# Minibinder mutations against ribosomal protein bL9c

Target, large ribosomal subunit protein bL9c from Rhodymeniophycidae (possibly a single domain): MKKKTLIILKKTNFNIGQKGELLKVSKGYAFNYLIPQNIADLATSGRLKHFQTLKKVREEKLQVSKIKANTILLNLQSIKKISIYKKSSDKQQIFGRVQEKEIINEILSYTGYQFDKKQINIPDIKSNGSYVVNINVLNTTKTNINLNIIPEINQTNI

Starting minibinder: SEEEEQEALKQEVKREMEGLFERLKRVKERIERGEGGGANRELIRLVNRINQIMDQAPEELKSRPSLRAYIELLQFAQQLFKMLKQ

The two are predicted to dock like this:
């Protein structure tokens, strides 16, 4: 029967796995190649305990990240709308662009959370009206906020 | 001493987390009474404060008990946001 042993990778290796990964390999592969080449360490009971502790801490940090992202998502969904005032023509066509920074600043004031421009996706807005802004909270998590573009009050030229 | 300073900081964080939990309970009561608008604004403020405390806490205080309390506060806030959306 082939005997297996546990090793921990010290280096990311394309053929084997990621740094810190725990693998079962044949004893020959471990002792004749991986360990002598300093690619892996033998997973001793002390190293296994240390690895399990690091894995636990990593899992807890991921849980914190997930719950924080979910709370941000729910907070964003409580925002009914964002209103941005723009100068407009008689045909309700706006002058200028709606910038992501304007939306980011409104979200910051409501939630205290600073989004990056890459997380904000606005449609091509050419006129006053109601629109939907898409926000990426995580790679897999998206939400929407209603955006109203409202004409500024025009002043009479003299 | 450094041990006394760390214990004082832990107790202060604990007191503040307990205070935030009590404020979240009051928000829940407002939601149940139908005061959704005021409750929503207060809930957002509380969530911002919870996150601020954890962002500003020294790394030593980001131990498992402090992380657990933070998770519990945010989970309570999530429940309240869901109640407001029903």
């Amino acid at each position: 029967m082939k005997k297996k042993t546990l090793i921990i990778l010290k280096k990311t290796n394309f053929n084997i796995g990621q740094k810190g990964e725990l693998l079962k390999v044949s004893k020959g592969y471990a002792f004749n190649y991986l360990i002598p080449q300093n690619i892996a360490d033998l997973a001793t009971s002390g190293r296994l305990k240390h690895f399990q502790t690091l894995k636990k801490v990593r899992e807890e940090k991921l849980q914190v990240s997930k719950i924080k992202a979910n709370t941000i998502l729910l907070n964003l969904q409580s925002i009914k709308k964002i209103s941005i005032y723009k100068k407009s023509s008689d045909k309700q066509q706006i002058f200028g662009r709606v910038q992501e920074k304007e939306i980011i600043n409104e979200i910051l004031s409501y939630t205290g959370y600073q989004f990056d421009k890459k997380q904000i996706n606005i449609p091509d807005i050419k006129s006053n009206g109601s629109y939907v802004v898409n926000i990426n909270v995580l790679n897999t998590t998206k939400t929407n906020i209603n955006l109203n573009i409202i004409p500024e009050i025009n002043q009479t030229n003299i | 001493s450094e041990e006394e300073e760390q214990e004082a900081l832990k107790q202060e964080v604990k007191r503040e987390m307990e205070g935030l939990f009590e404020r979240l309970k009051r928000v829940k009561e407002r939601i149940e009474r139908g005061e959704g608008g005021g409750a929503n604004r207060e809930l957002i403020r509380l969530v911002n404060r919870i996150n601020q405390i954890m962002d500003q806490a020294p790394e030593e205080l980001k131990s498992r008990p402090s992380l657990r309390a933070y998770i519990e506060l945010l989970q309570f806030a999530q429940q309240l946001f869901k109640m407001l959306k029903q």

The site lay along a target helix, from about E60 to S78, and included a neighbouring patch at Y110–Y113. The 86-residue binder faced it with helices 2 and 3. Every structure here, and every gain, loss or lack of change, was estimated by computation rather than measured. Each mutant was compared with the parent sequence, meaning the best design at that point.

## 1. L74P

Binder L74, in helix 3, rested against target I67, K68 and T71. The proline mutant underperformed in silico and could not be placed reliably on the target. Proline lacks a backbone amide hydrogen, so it probably disturbed the helix as well as removing leucine's packing.

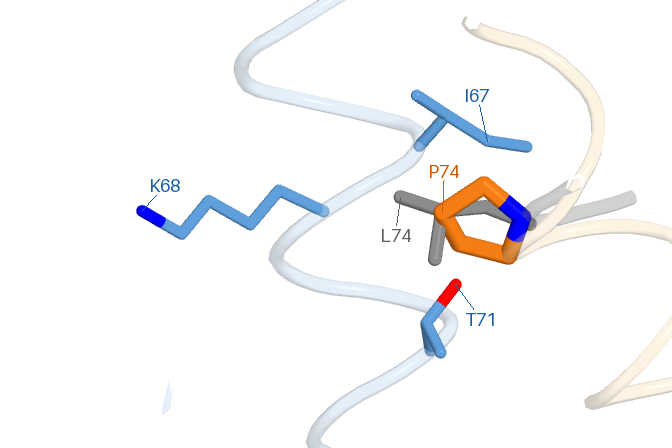
L74P laid onto the parent's pose, with the old side chain gray, the new one orange, and target I67, K68 and T71 blue. The close-ups each come from a single predicted structure, whose polar contacts are dashed; the discussion ignores those that don't recur across predictions.

## 2. F81Y

Further along helix 3, binder F81 touched target L74, N75 and S78. By the model, tyrosine left binding about as likely as before. Y81 kept only the L74 contact, while binder N48 gained a hydrogen bond to target N75. Retaining the aromatic ring may have been enough.

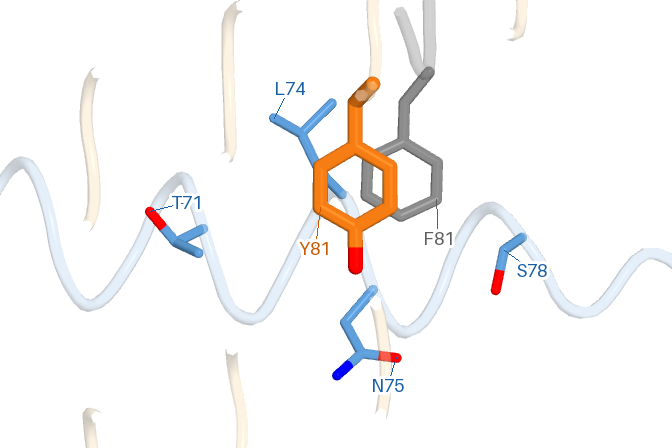
F81Y beside target T71, L74, N75 and S78.

## 3. L67F

Binder L67, in helix 3, lay against target V64. Phenylalanine made the design less likely to bind, by the model. No dependable arrangement emerged, and the ring may have been too bulky here.

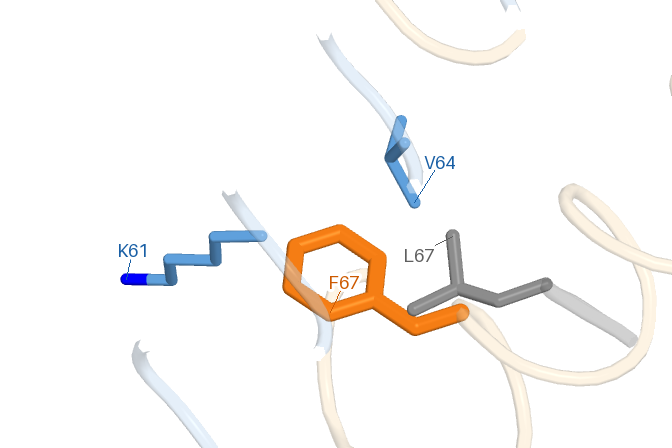
L67F with target K61 and V64.

## 4. R64G+Q75L

Binder loop residue R64 formed a salt bridge with target E60 but sat near the like-charged K56, while Q75 in helix 3 touched target I67. The double mutant outperformed in silico and became the parent sequence.

G64 made no lasting contact, L75 stayed on target I67, and binder Y70 loosened from target V64. Leucine may have suited the nonpolar I67 better, or removing arginine may have eased repulsion. Neither mutation was tested alone.

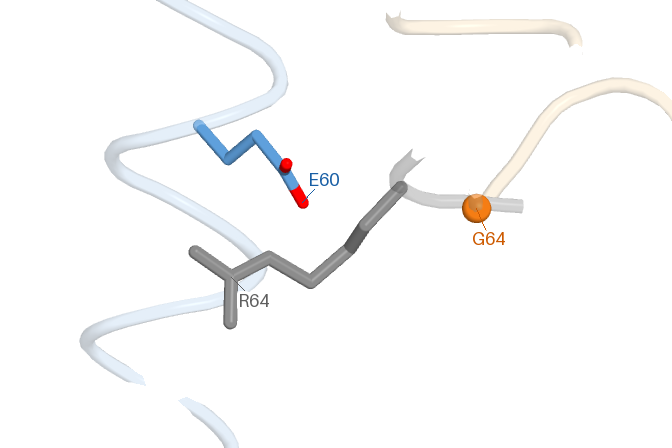
R64G near target E60.

## 5. I71F+F81T

In helix 3, binder I71 met target V64, and F81 covered target L74, N75 and S78. This pair underperformed by a wide margin in silico, leaving the binding geometry uncertain. Crowding at position 71, loss of the ring at 81, or both could have been responsible.

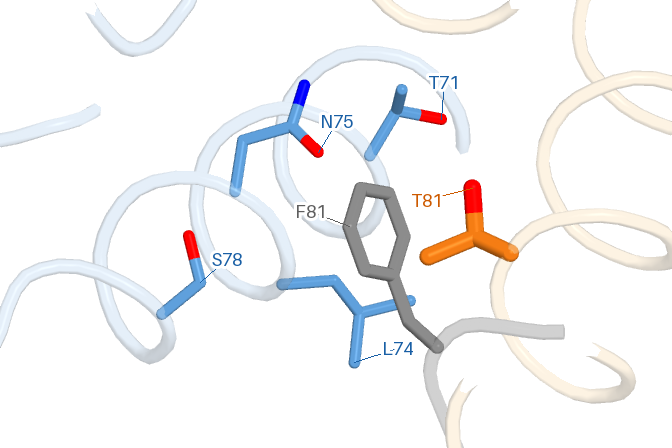
F81T with target T71, L74, N75 and S78.

## 6. L67I

Binder L67 now contacted target E60 and V64. Isoleucine performed about equally in silico and was not carried forward. It kept the same partners, and contacts appeared from binder N48, Y70 and I71 to target T111, V64 and I67, respectively. The position seemed to tolerate a similarly sized aliphatic residue better than phenylalanine.

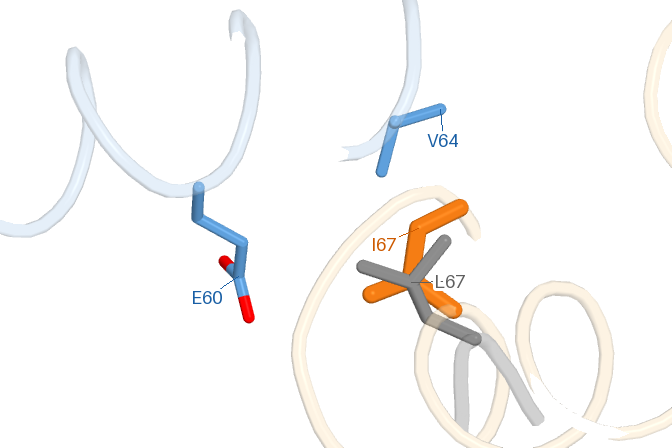
L67I beside target E60 and V64.

## 7. Y70L

Binder Y70, in helix 3, only grazed target V64 and K68. The leucine mutant was far less likely to bind, by the model, and had no reliable placement. Such light contacts did not explain the loss, though tyrosine may have supported the binder's own fold.

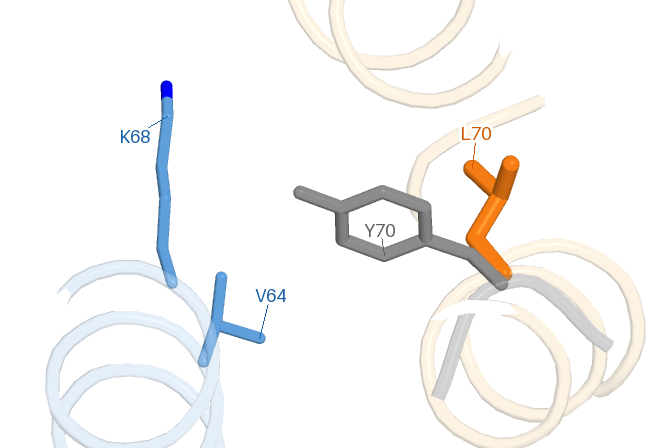
Y70L near target V64 and K68.

## 8. N51F

In helix 2, binder N51 made only marginal contact with target K68. The mutant outperformed the parent sequence in silico and replaced it.

F51 settled against target K68, T71, I72 and Y113. Binder N48 regained its hydrogen bond to the target T111 backbone and binder I71 reached target I67, while binder L74 and F81 lost target K68 and S78, respectively. The ring probably filled an underused space between the target helix and Y113, covering nonpolar surface that asparagine could not.

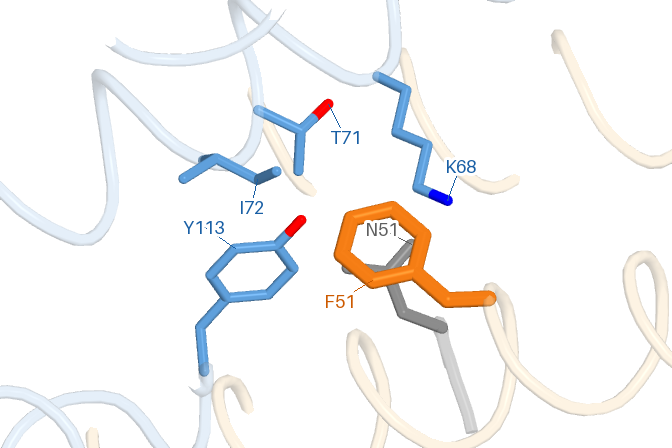
N51F among target K68, T71, I72 and Y113.

## 9. N48L+F81A

Binder N48, in helix 2, hydrogen-bonded to the target T111 backbone and touched G112, while binder F81 lay on target L74 and N75. Together the mutations made binding much less likely, by the model.

L48 touched target G112 and Y113, but its side chain could not hydrogen-bond, and A81 reached only target L74. Both the lost bond and the lost ring may have mattered.

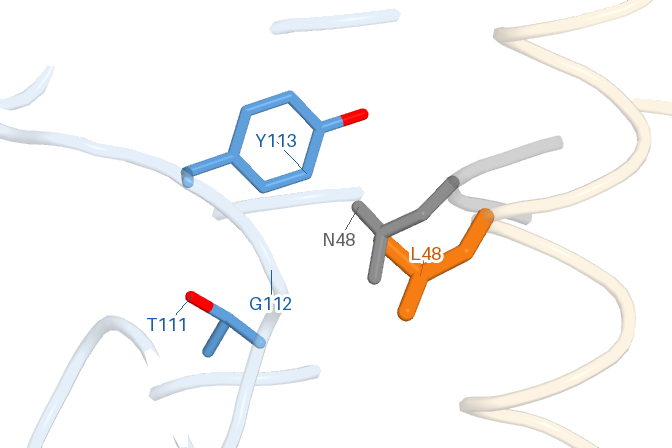
N48L with target T111, G112 and Y113.

## 10. F81E

This mutation changed binder F81 alone, where it met target L74 and N75. Glutamate underperformed heavily in silico.

E81 touched target T71 and hydrogen-bonded to N75, and binder R68 gained a salt bridge with target E60. However, binder N48 and Q78 lost their hydrogen bonds to target T111 and N70. The new polar contacts apparently could not replace a ring against the hydrophobic target L74.

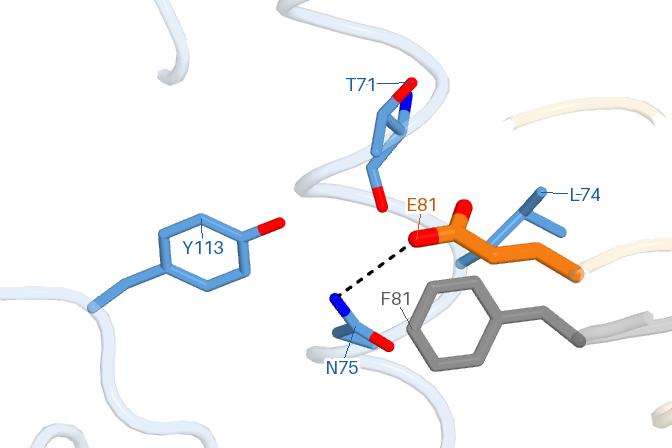
F81E beside target T71, L74, N75 and Y113.

## 11. F81Y+K85L

Binder F81 sat on target L74 and N75, and K85, a helical turn later, touched target Q77. By the model, this mutant was far less likely to bind.

Both new residues contacted target L74, and Y81 hydrogen-bonded to target N75. The binder shifted: its E2 and Q6 reached the target's H50–V57 stretch, while helix 2 lost contacts with target T71 and T111. The earlier neutrality of F81Y cast suspicion on K85L, but the parent sequence had since changed, so the cause remained open.

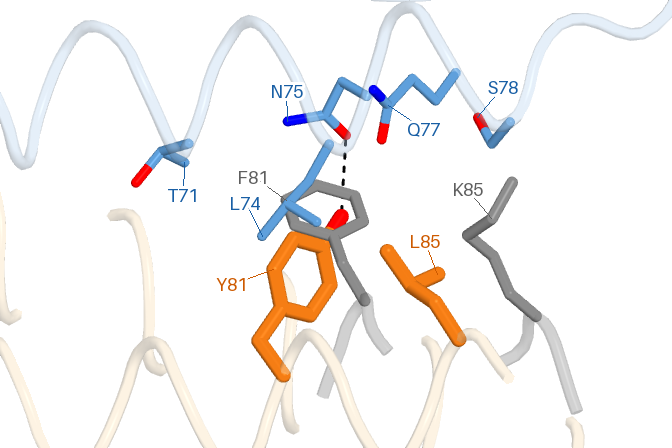
F81Y+K85L with target T71, L74, N75, Q77 and S78.

## 12. Y70W+I71M

Binder Y70 leaned on target V64, and binder I71 on target V64 and I67. The combination underperformed in silico.

M71 additionally reached target Q63, but W70 found no stable partner. Despite added packing elsewhere, binder D55 lost its salt bridge with target K68, and binder N48 its bond to target T111. Either new side chain may have nudged helix 2 out of position.

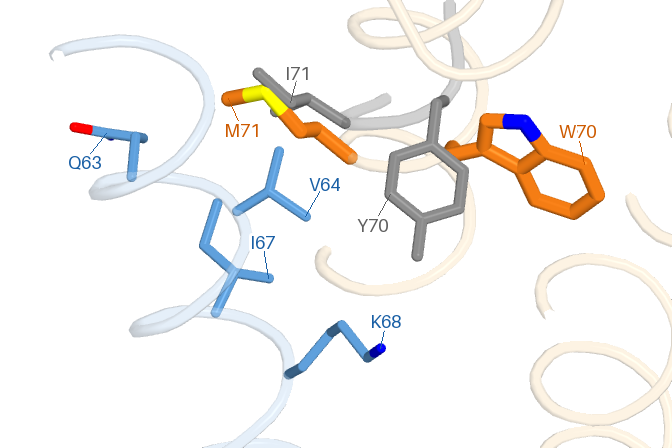
Y70W+I71M near target Q63, V64, I67 and K68.

## 13. N40H

Binder N40, in helix 2, just brushed target S78. Histidine made binding more likely, by the model, and was carried forward. H40 also only skimmed S78, while binder L74 recovered its packing against target K68. The contacts at position 40 did not explain the gain.

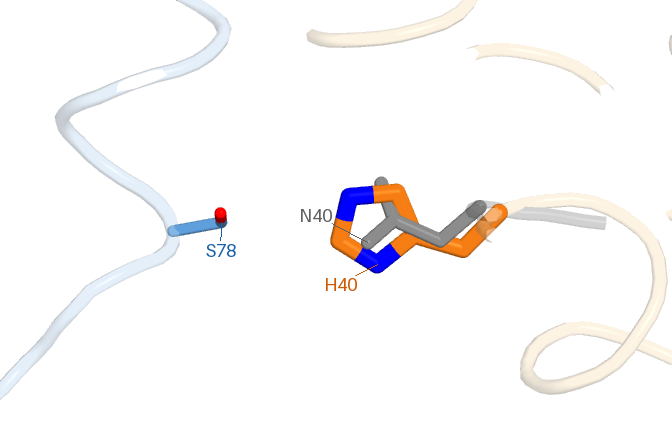
N40H near target S78.

## 14. F81N

Binder F81 still covered target L74 and N75. With asparagine there, the mutant underperformed sharply in silico.

N81 hydrogen-bonded to target N75 but left L74. Binder K85 switched its hydrogen bond from target Q77 to the L74 backbone, and binder V47 and N48 lost contacts with target T71 and T111. As with glutamate, a bond to N75 seemed a poor exchange for aromatic packing.

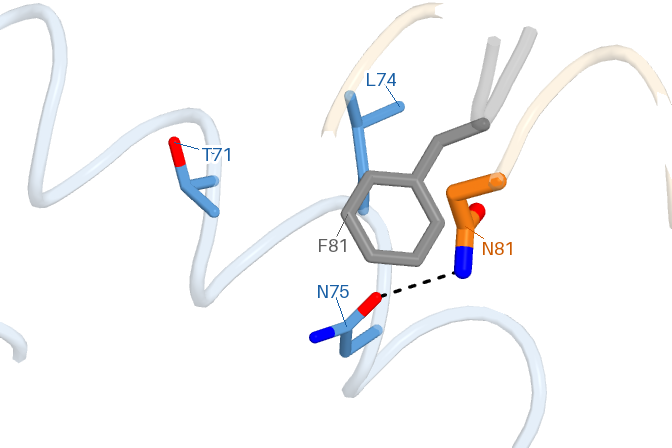
F81N with target T71, L74 and N75.

## 15. L75F+Q78R

In helix 3, binder L75 touched target I67. Binder Q78 hydrogen-bonded to target N70, T71 and the I67 backbone, and also lay against target L74. Changing both left the design much less likely to bind, by the model.

F75 scarcely reached I67, and R78 touched target N70 and L74 without hydrogen bonds. Losing glutamine's network was a plausible cause, although phenylalanine's effect was not separated from it.

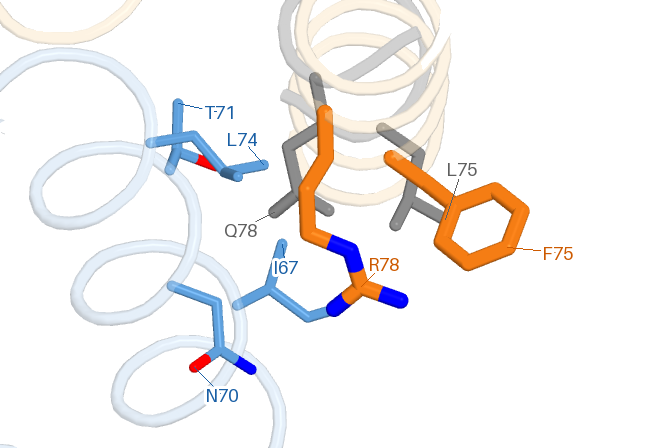
L75F+Q78R beside target I67, N70, T71 and L74.

## Final design and target preferences

The best design carried N40H+N51F+R64G+Q75L. It far outperformed the start in silico, and its interface was predicted with confidence.

Final sequence: SEEEEQEALKQEVKREMEGLFERLKRVKERIERGEGGGAHRELIRLVNRIFQIMDQAPEELKSGPSLRAYIELLLFAQQLFKMLKQ

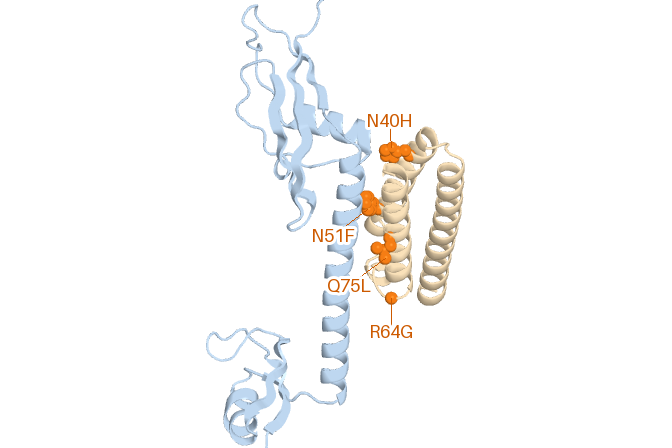
The final complex, with the target pale blue, the binder pale orange, and side chains that differ from the start as orange spheres.

On binder helix 2, the predictions favored an aromatic F51 between the target helix and Y113. It was flanked by N48, bonding to the target T111 backbone, and acidic D55, pairing with target K68. Histidine was preferred at position 40 for unclear reasons.

On helix 3, they favored medium-sized aliphatic residues at 67, 71, 74 and 75 along target V64–K68, although leucine at 75 was only tested with glycine at 64. They also favored keeping Y70, the hydrogen-bonding Q78, and an aromatic ring at 81 against target L74.

The predictions argued against proline at binder position 74, phenylalanine at 67, leucine at 70, and nonaromatic polar residues at 81, even when these added a hydrogen bond.